Researcher: The target is Actin-binding protein IPP from Folsomia candida, possibly just one domain of it: MSGNRLSSKKLNGNNTSQGMLQPTWEWTRSHDDRILSLLETGFQSDLTLHLGSEGLKVAVHRIFLQAGSPVLNGKIKASIEDLVIENVDSGIFKIMLKYLYTGKSDVEMGDALHLMQLATEYDIKG

The starting design is this minibinder: SNFKNKLKRLIKKQAEKNGQKSIVEEALKSFEKKEYSPKQMKIKVKIFKNFYNASGYRDEEDEKEIEELEKEVEEEEEKEEEKAKSQ

The two are predicted to dock like this:
Amino acid sequence: MSGNRLSSKKLNGNNTSQGMLQPTWEWTRSHDDRILSLLETGFQSDLTLHLGSEGLKVAVHRIFLQAGSPVLNGKIKASIEDLVIENVDSGIFKIMLKYLYTGKSDVEMGDALHLMQLATEYDIKG
Amino acid sequence: SNFKNKLKRLIKKQAEKNGQKSIVEEALKSFEKKEYSPKQMKIKVKIFKNFYNASGYRDEEDEKEIEELEKEVEEEEEKEEEKAKSQ
């Protein structure tokens, strides 16, 4: 860390490390964009989900799932690194993940109704 | 269509009562931009009705609106299917 300036380090994130990308906070204009970038990149993820019949792997941060869903909090034990979630549409579940991270969903009404059903199953509010 | 407006109002009211307003907020904006066939609307109404019934919350006015909307969409679907069968 040259110069001991934390903001400078955070502002200069993507030029010399193109093989090992890290989020840069200067690109994110909103809180939601910064937090969503963690889901998109998997930066410092601590849990892998295996979604649906295809077993789609998604790297997540357990604290967002545990904070937003009493059901997921009960399923996520401290010692696990993988969680299998069967009998879900992986696309709808990924949208629910974005909601857990940002409090927003950007979906068409048909998917929103399926999301409401899934959120009820996982006791997600708000 | 009129079906869209009725369903949108019901979804918004239910989401507010269930504390799920944020889940549907962007979808409601997108919903206004699209057109749906009676068959597509029937499916959406059915999904909403199932969600309403599973929620445990009951409101007599909403239940009447849901039943009326479901019946109206089914009647419109039947009309459309009869047109498609008549050569």
């Amino acid at each position: 860390m040259s110069g001991n300036r934390l903001s400078s380090k955070k502002l200069n994130g993507n030029n010399t490390s193109q093989g090992m990308l890290q989020p840069t906070w200067e690109w994110t204009r909103s809180h939601d964009d910064r937090i969503l970038s963690l889901l998109e990149t998997g930066f410092q993820s601590d849990l892998t989900l295996h979604l649906g019949s295809e077993g789609l792997k998604v790297a997540v941060h357990r604290i967002f799932l545990q904070a937003g869903s009493p059901v997921l909090n009960g399923k996520i034990k401290a010692s696990i690194e993988d969680l299998v979630i069967e009998n879900v549409d992986s696309g709808i579940f990924k949208i629910m993940l974005k909601y857990l991270y940002t409090g927003k969903s950007d979906v068409e009404m048909g998917d929103a109704l399926h999301l409401m059903q899934l959120a009820t199953e996982y006791d997600i509010k708000g | 269509s009129n079906f869209k407006n009725k369903l949108k109002r019901l979804i918004k009211k239910q989401a507010e009562k269930n504390g799920q307003k944020s889940i549907v907020e962007e979808a409601l904006k997108s919903f206004e931009k699209k057109e749906y066939s009676p068959k597509q609307m029937k499916i959406k109404v059915k999904i909403f009705k199932n969600f309403y019934n599973a929620s445990g919350y009951r409101d007599e006015e909403d239940e009447k609106e849901i039943e009326e909307l479901e019946k109206e969409v089914e009647e419109e679907e039947e009309k459309e299917e009869e047109k498609a069968k008549s050569q």

Modeller: All the structures and outcomes here come from computational prediction, so real binding may differ.

Researcher: What does Q20A+S22A+A27L do in the binder's second helix?

Modeller: It is predicted to be damaging. It trims two polar side chains and enlarges an alanine, but neither the start nor the mutant has a reliable placement on the target, so contacts cannot explain the result.

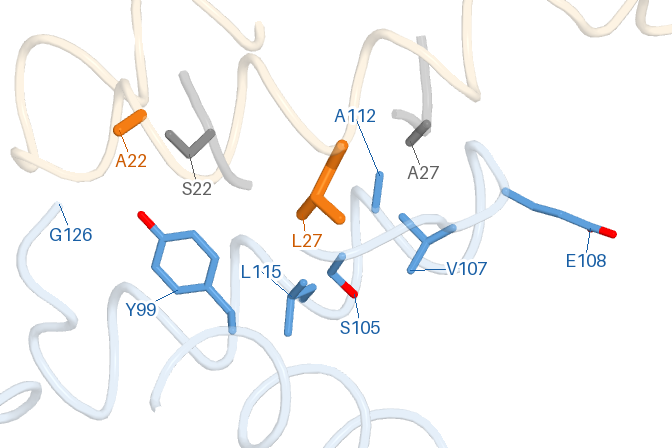
S22A and A27L are shown near target Tyr99, Ser105 and Ala112, with old side chains gray, new ones orange and target residues blue. Only one of the repeated predictions is pictured each time, with dashes for its possible hydrogen bonds; only those that persist from model to model count as bonds in the text.

Researcher: And I23S, in the same helix?

Modeller: That is expected to hurt. Serine removes hydrophobic bulk that might help the binder settle, though the binding position is uncertain with either residue.

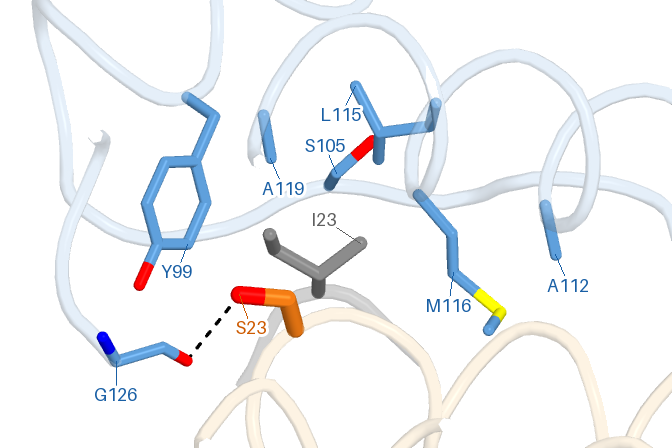
I23S is shown with target Tyr99, Leu115 and Met116.

Researcher: What about A27L+F51G?

Modeller: The prediction is again damaging. Glycine strips an aromatic ring from the third helix and may loosen it, but with two mutations and no dependable placement, the cause stays open. We keep the starting design.

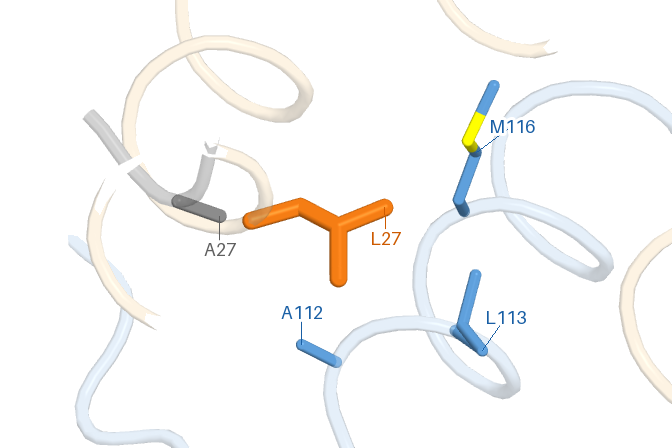
A27L is shown near target Ala112, Leu113 and Met116, with the old binder laid onto the new pose.

Researcher: How does E26D fare, back in the second helix?

Modeller: It is predicted to be advantageous, and becomes the best design so far. The binder now takes a credible position, with its Asp26 grazing target Lys104 and Ser105. The mutation keeps the negative charge on a shorter side chain, and such faint contact does little to explain the gain.

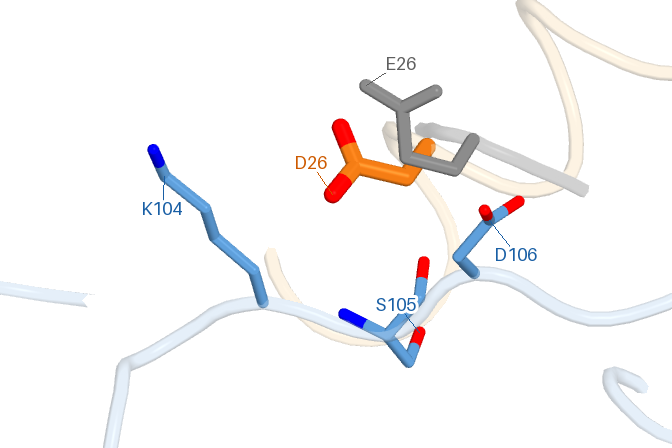
E26D is shown beside target Lys104, Ser105 and Asp106.

Researcher: With Asp26 in place, what does I23E do?

Modeller: We expect it to hurt, so isoleucine stays. Binder Ile23 rests against target Tyr99 and Leu115, and its backbone hydrogen-bonds to Ser105. With glutamate, the placement becomes uncertain again. Since serine also fares poorly, this site probably needs a hydrophobic side chain.

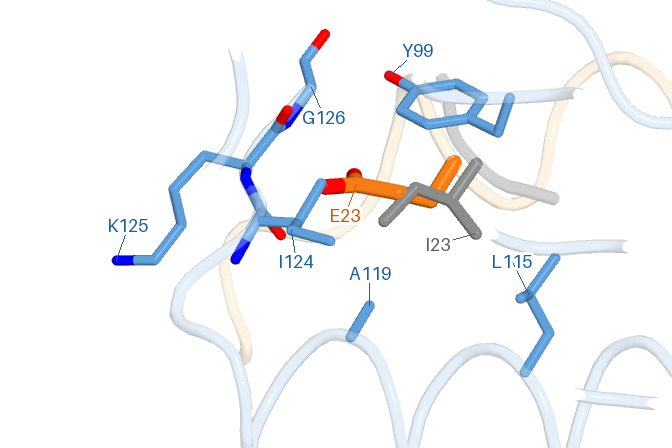
I23E is shown near target Tyr99, Leu115 and Ala119, with the mutant laid onto the earlier design's pose.

Researcher: What happens with S30K, further along that helix?

Modeller: This one is expected to help, and it is carried forward. Binder Ser30 has no lasting contact with the target, whereas lysine forms a salt bridge with target Asp106. Its length and positive charge plausibly let it reach an acidic partner that serine leaves unused.

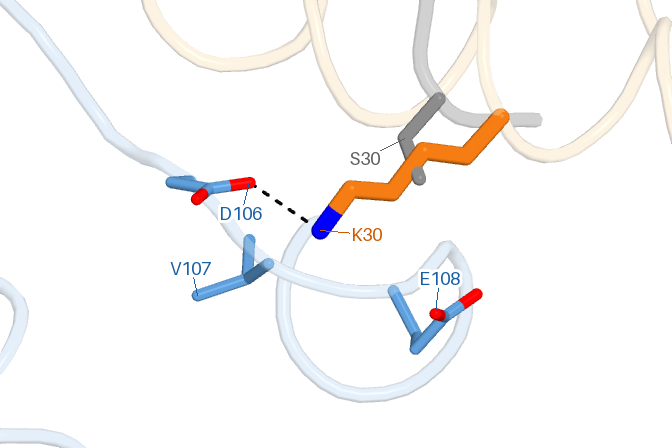
S30K is shown with target Asp106, Val107 and Glu108.

Researcher: And I11D+F31E, in the first and second helices?

Modeller: The pair is predicted to be severely damaging. Binder Ile11 lies against target Met109 and Leu113, and binder Phe31 also covers Met109. With acids at both positions, the binder has no reliable placement. Burying charges against this greasy patch is probably costly, although the two effects cannot be separated.

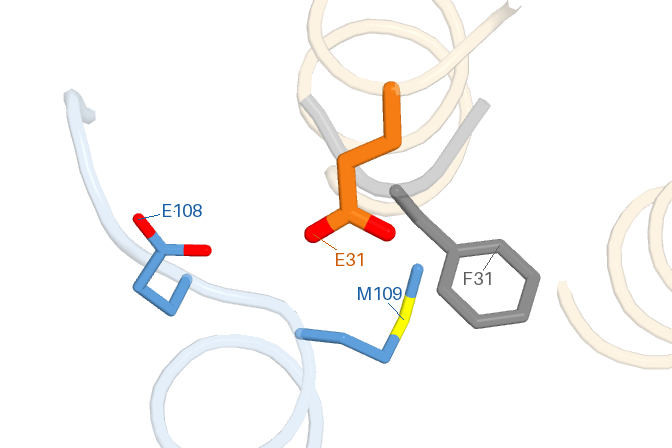
F31E is shown near target Glu108 and Met109, with the mutant laid onto the earlier design's pose.

Researcher: What do you make of A15I+K30Q?

Modeller: It is expected to hurt. Position 15, in the binder's first helix, only brushes target Met116 with either residue. Binder Gln30 replaces the salt bridge to target Asp106 with a hydrogen bond, and binder Ser22 loses a backbone hydrogen bond to target Gly126. These losses may outweigh the new contacts, binder Val24 against target Ala112 and a salt bridge from binder Lys44 to target Glu108. We keep Ala15 and Lys30.

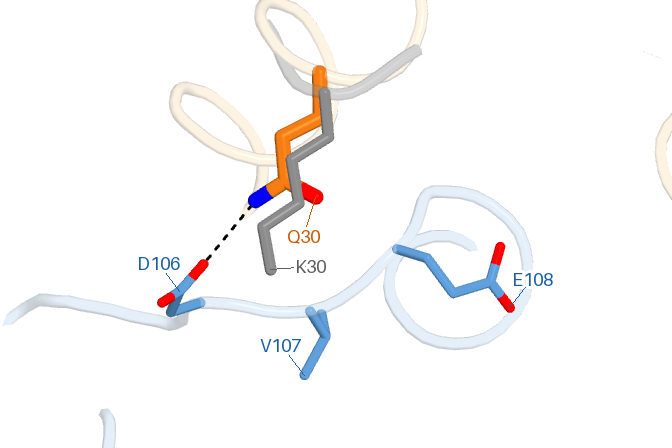
K30Q is shown with target Asp106, Val107 and Glu108.

Researcher: How about Q20L+A27P+K34E?

Modeller: This mutant is predicted to be strongly advantageous, and is now the best design so far. Binder Leu20 keeps glutamine's packing against target Met116 but gives up hydrogen bonds to that residue's backbone and to Thr120. Where binder Ala27 only skims the surface, proline nestles against target Ser105, Val107, Met109 and Ala112. Proline often disrupts helices, but its compact ring seems to suit this spot.

In the binder's loop, K34E removes a salt bridge to target Glu108, which binder Lys44 takes up. Binder Lys30 gains a hydrogen bond to the backbone of target Asp106, while binder Ile23 loses its backbone bond to target Ser105. Closer nonpolar packing is a plausible explanation, but no single mutation can take the credit.

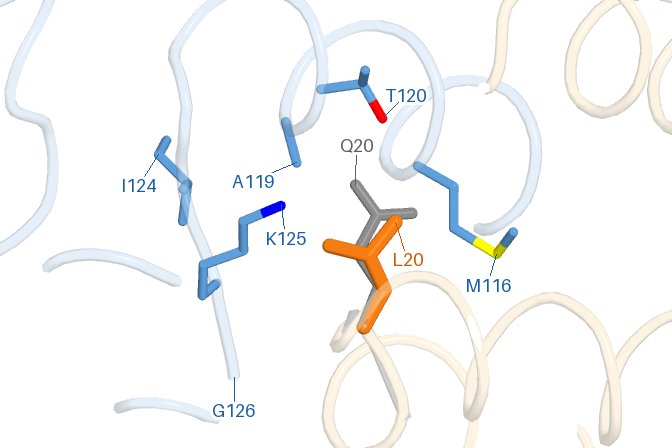
Q20L is shown with target Met116, Ala119 and Thr120.

Researcher: From there, what does D26L+K44L do?

Modeller: It is expected to help, and both mutations are kept. Binder Asp26 sits close to target Asp106, like charge beside like charge. Leucine removes that pairing and lies against Ser105 and Asp106. In the binder's third helix, Leu44 gives up the salt bridge to target Glu108 and makes only light contact with Met109, Gly110 and Leu113. Relief of repulsion may drive the gain, though neither mutation is isolated.

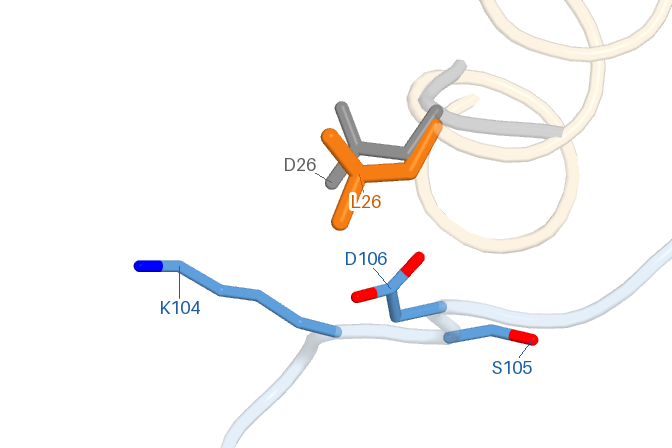
D26L is shown beside target Lys104, Ser105 and Asp106.

Researcher: What about S22G, early in the second helix?

Modeller: It is predicted to be tolerated, with no clear gain, so serine stays. Binder Ser22 touches target Tyr99 and hydrogen-bonds to both it and Gly126. Glycine retains only the backbone-to-backbone bond with Gly126, which suggests the side chain's contacts are dispensable.

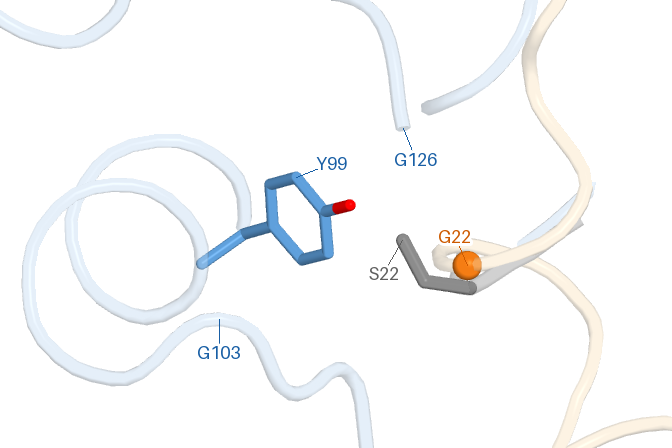
S22G is shown with target Tyr99, Gly103 and Gly126.

Researcher: And Q40E, in the third helix?

Modeller: Little change is expected, and it is not adopted. Neither residue holds a contact with the target, so the added charge probably matters little. Binder Leu44 settles closer against target Met109, without evident benefit.

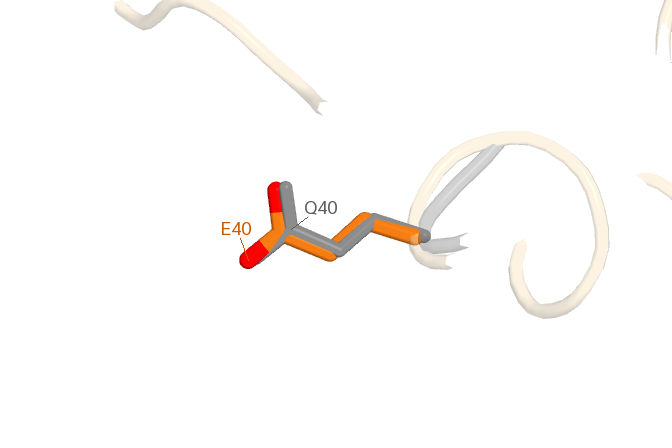
Q40E is shown, with no target residue close enough to be drawn.

Researcher: What does E75A do in the fourth helix?

Modeller: The prediction is neutral, so glutamate remains. This position is away from the target, and both residues suit a helix. Again binder Leu44 leans on target Met109 without changing the outcome.

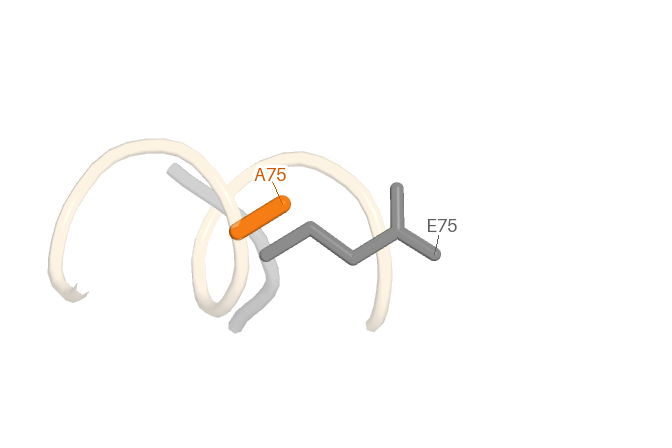
E75A is shown, with no target residue near enough to appear.

Researcher: How does K21T+I43E fare?

Modeller: The pair is predicted to be tolerated, but is not carried forward. Binder position 21 just grazes target Gly126 as lysine or threonine, and position 43 has no lasting target contact either way. Binder Ser22 loses its hydrogen bond to target Tyr99 and rests against Gly126, while binder Leu44 meets target Met109. These look like minor adjustments at the rim.

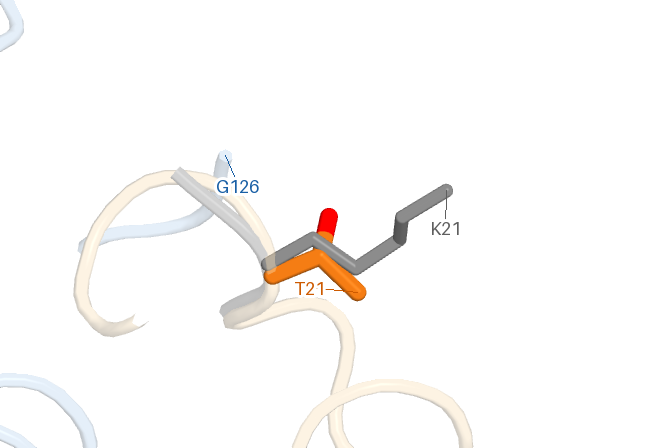
K21T is shown beside target Gly126.

Researcher: And V24L+L26S, both in the second helix?

Modeller: They are expected to make no real difference, so the best design so far stands. Binder Leu24 keeps valine's contact with target Met116 and also reaches Met109. Binder Ser26 trades leucine's packing for a hydrogen bond to target Asp106. Elsewhere, binder Ile23 and Ala54 gain contact with target Met116 and Gln117, respectively, and binder Ser22 rests on target Gly126 but loses their backbone-to-backbone bond. Gains and losses may cancel, or position 26 may mainly need to be uncharged.

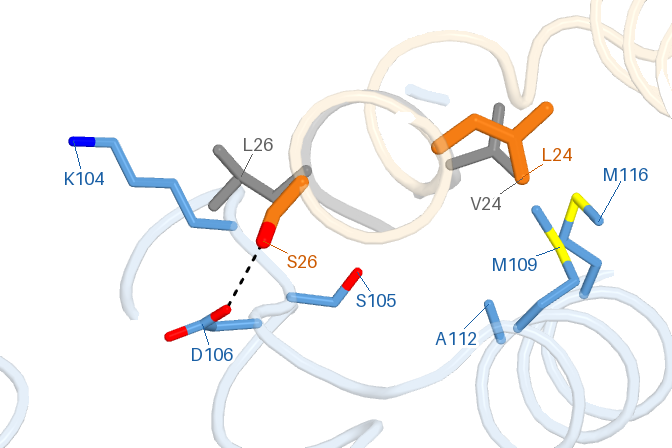
V24L and L26S are shown with target Ser105, Asp106, Met109 and Met116.

Researcher: What happens with L26M+L28K+K30E?

Modeller: It is predicted to hurt badly. Binder Lys28 loses leucine's hold on target Met109, and binder Glu30 loses the salt bridge to target Asp106. The binder shifts, so its Met26 meets Met109 instead of Ser105 and Asp106. Its Pro27 pulls away from Met109 and Ala112, and its Ser22 loses the backbone bond to Gly126.

Binder Leu7 now reaches Met109 and binder Ile23 regains its bond to Ser105, but these apparently fail to compensate. Losing a hydrophobic contact while reversing a complementary charge is a likely cause, though the blame cannot be divided.

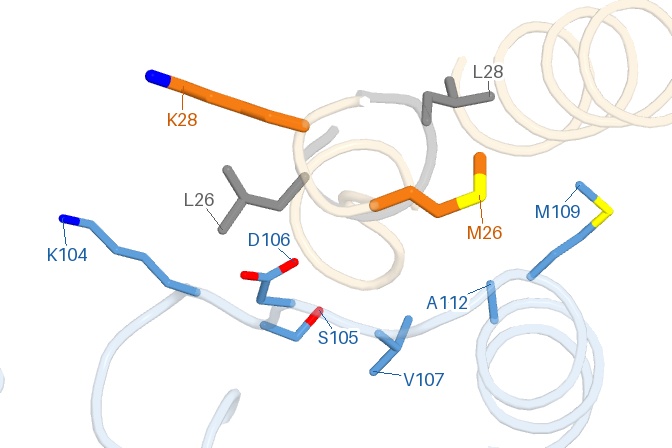
L26M and L28K are shown with target Ser105, Asp106, Met109 and Ala112.

Researcher: What about I47L, in the third helix?

Modeller: It is predicted to be tolerated. Binder Ile47 sits against target Leu113 and His114, and leucine keeps those contacts while adding Gly110. Either branched hydrophobic side chain seems to fit, so isoleucine stays.

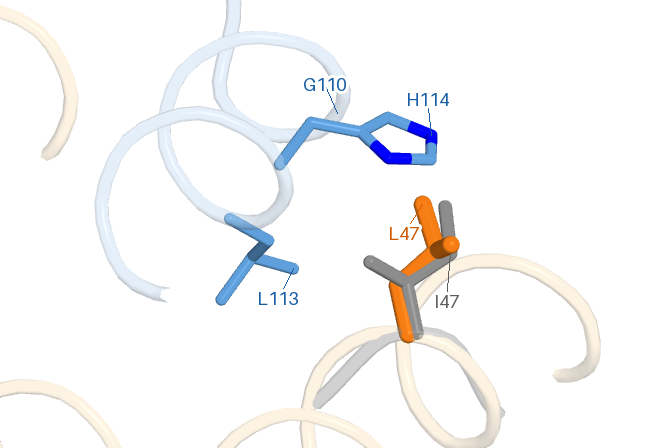
I47L is shown with target Gly110, Leu113 and His114.

Researcher: Which design comes out best overall?

Modeller: The one carrying Q20L+E26L+A27P+S30K+K34E+K44L, which has a confidently modelled interface and is predicted to be far better than the start. Its sequence is: SNFKNKLKRLIKKQAEKNGLKSIVELPLKKFEKEEYSPKQMKILVKIFKNFYNASGYRDEEDEKEIEELEKEVEEEEEKEEEKAKSQ

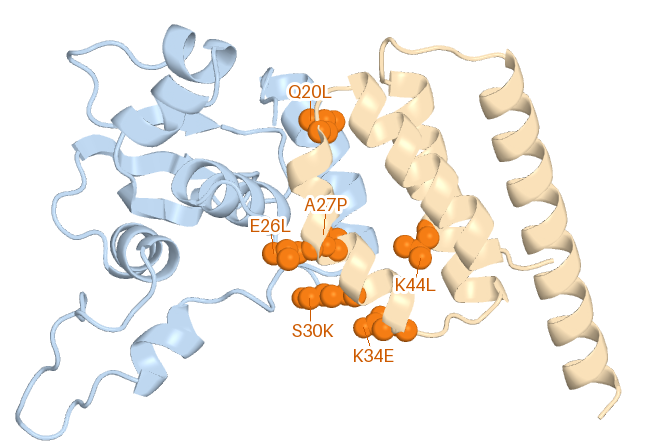
The whole final complex is shown, with the target pale blue, the binder pale orange and side chains that differ from the start as orange spheres.

Researcher: So what does this target want from a binder?

Modeller: The predictions favor nonpolar cover over the target's helical surface. Binder Ile11, Leu28 and Phe31 gather around target Met109. Binder Ile11, Ile47 and Phe48 cover target Leu113, while binder Leu20, Val24 and Phe51 meet target Met116. Binder Ile23 fits against target Tyr99 and Leu115, and the compact Pro27 lies by target Val107 and Ala112. Several of these roles rest on modelled contacts or combined mutations alone.

Beside target Asp106, the predictions favor lysine at binder position 30 and an uncharged residue at 26. Binder Gly19 and Ser22 hold target Gly126 through backbone hydrogen bonds, with the serine side chain apparently optional. Binder positions 21, 40, 43 and 75 accept the changes tried. Binder Glu34 remains near the like charge of target Glu108, so it may simply be a passenger.

The predictions argue against polar or charged residues at binder position 23, against charges among the side chains covering target Met109 and Leu113, and against giving up the positive charge that faces target Asp106.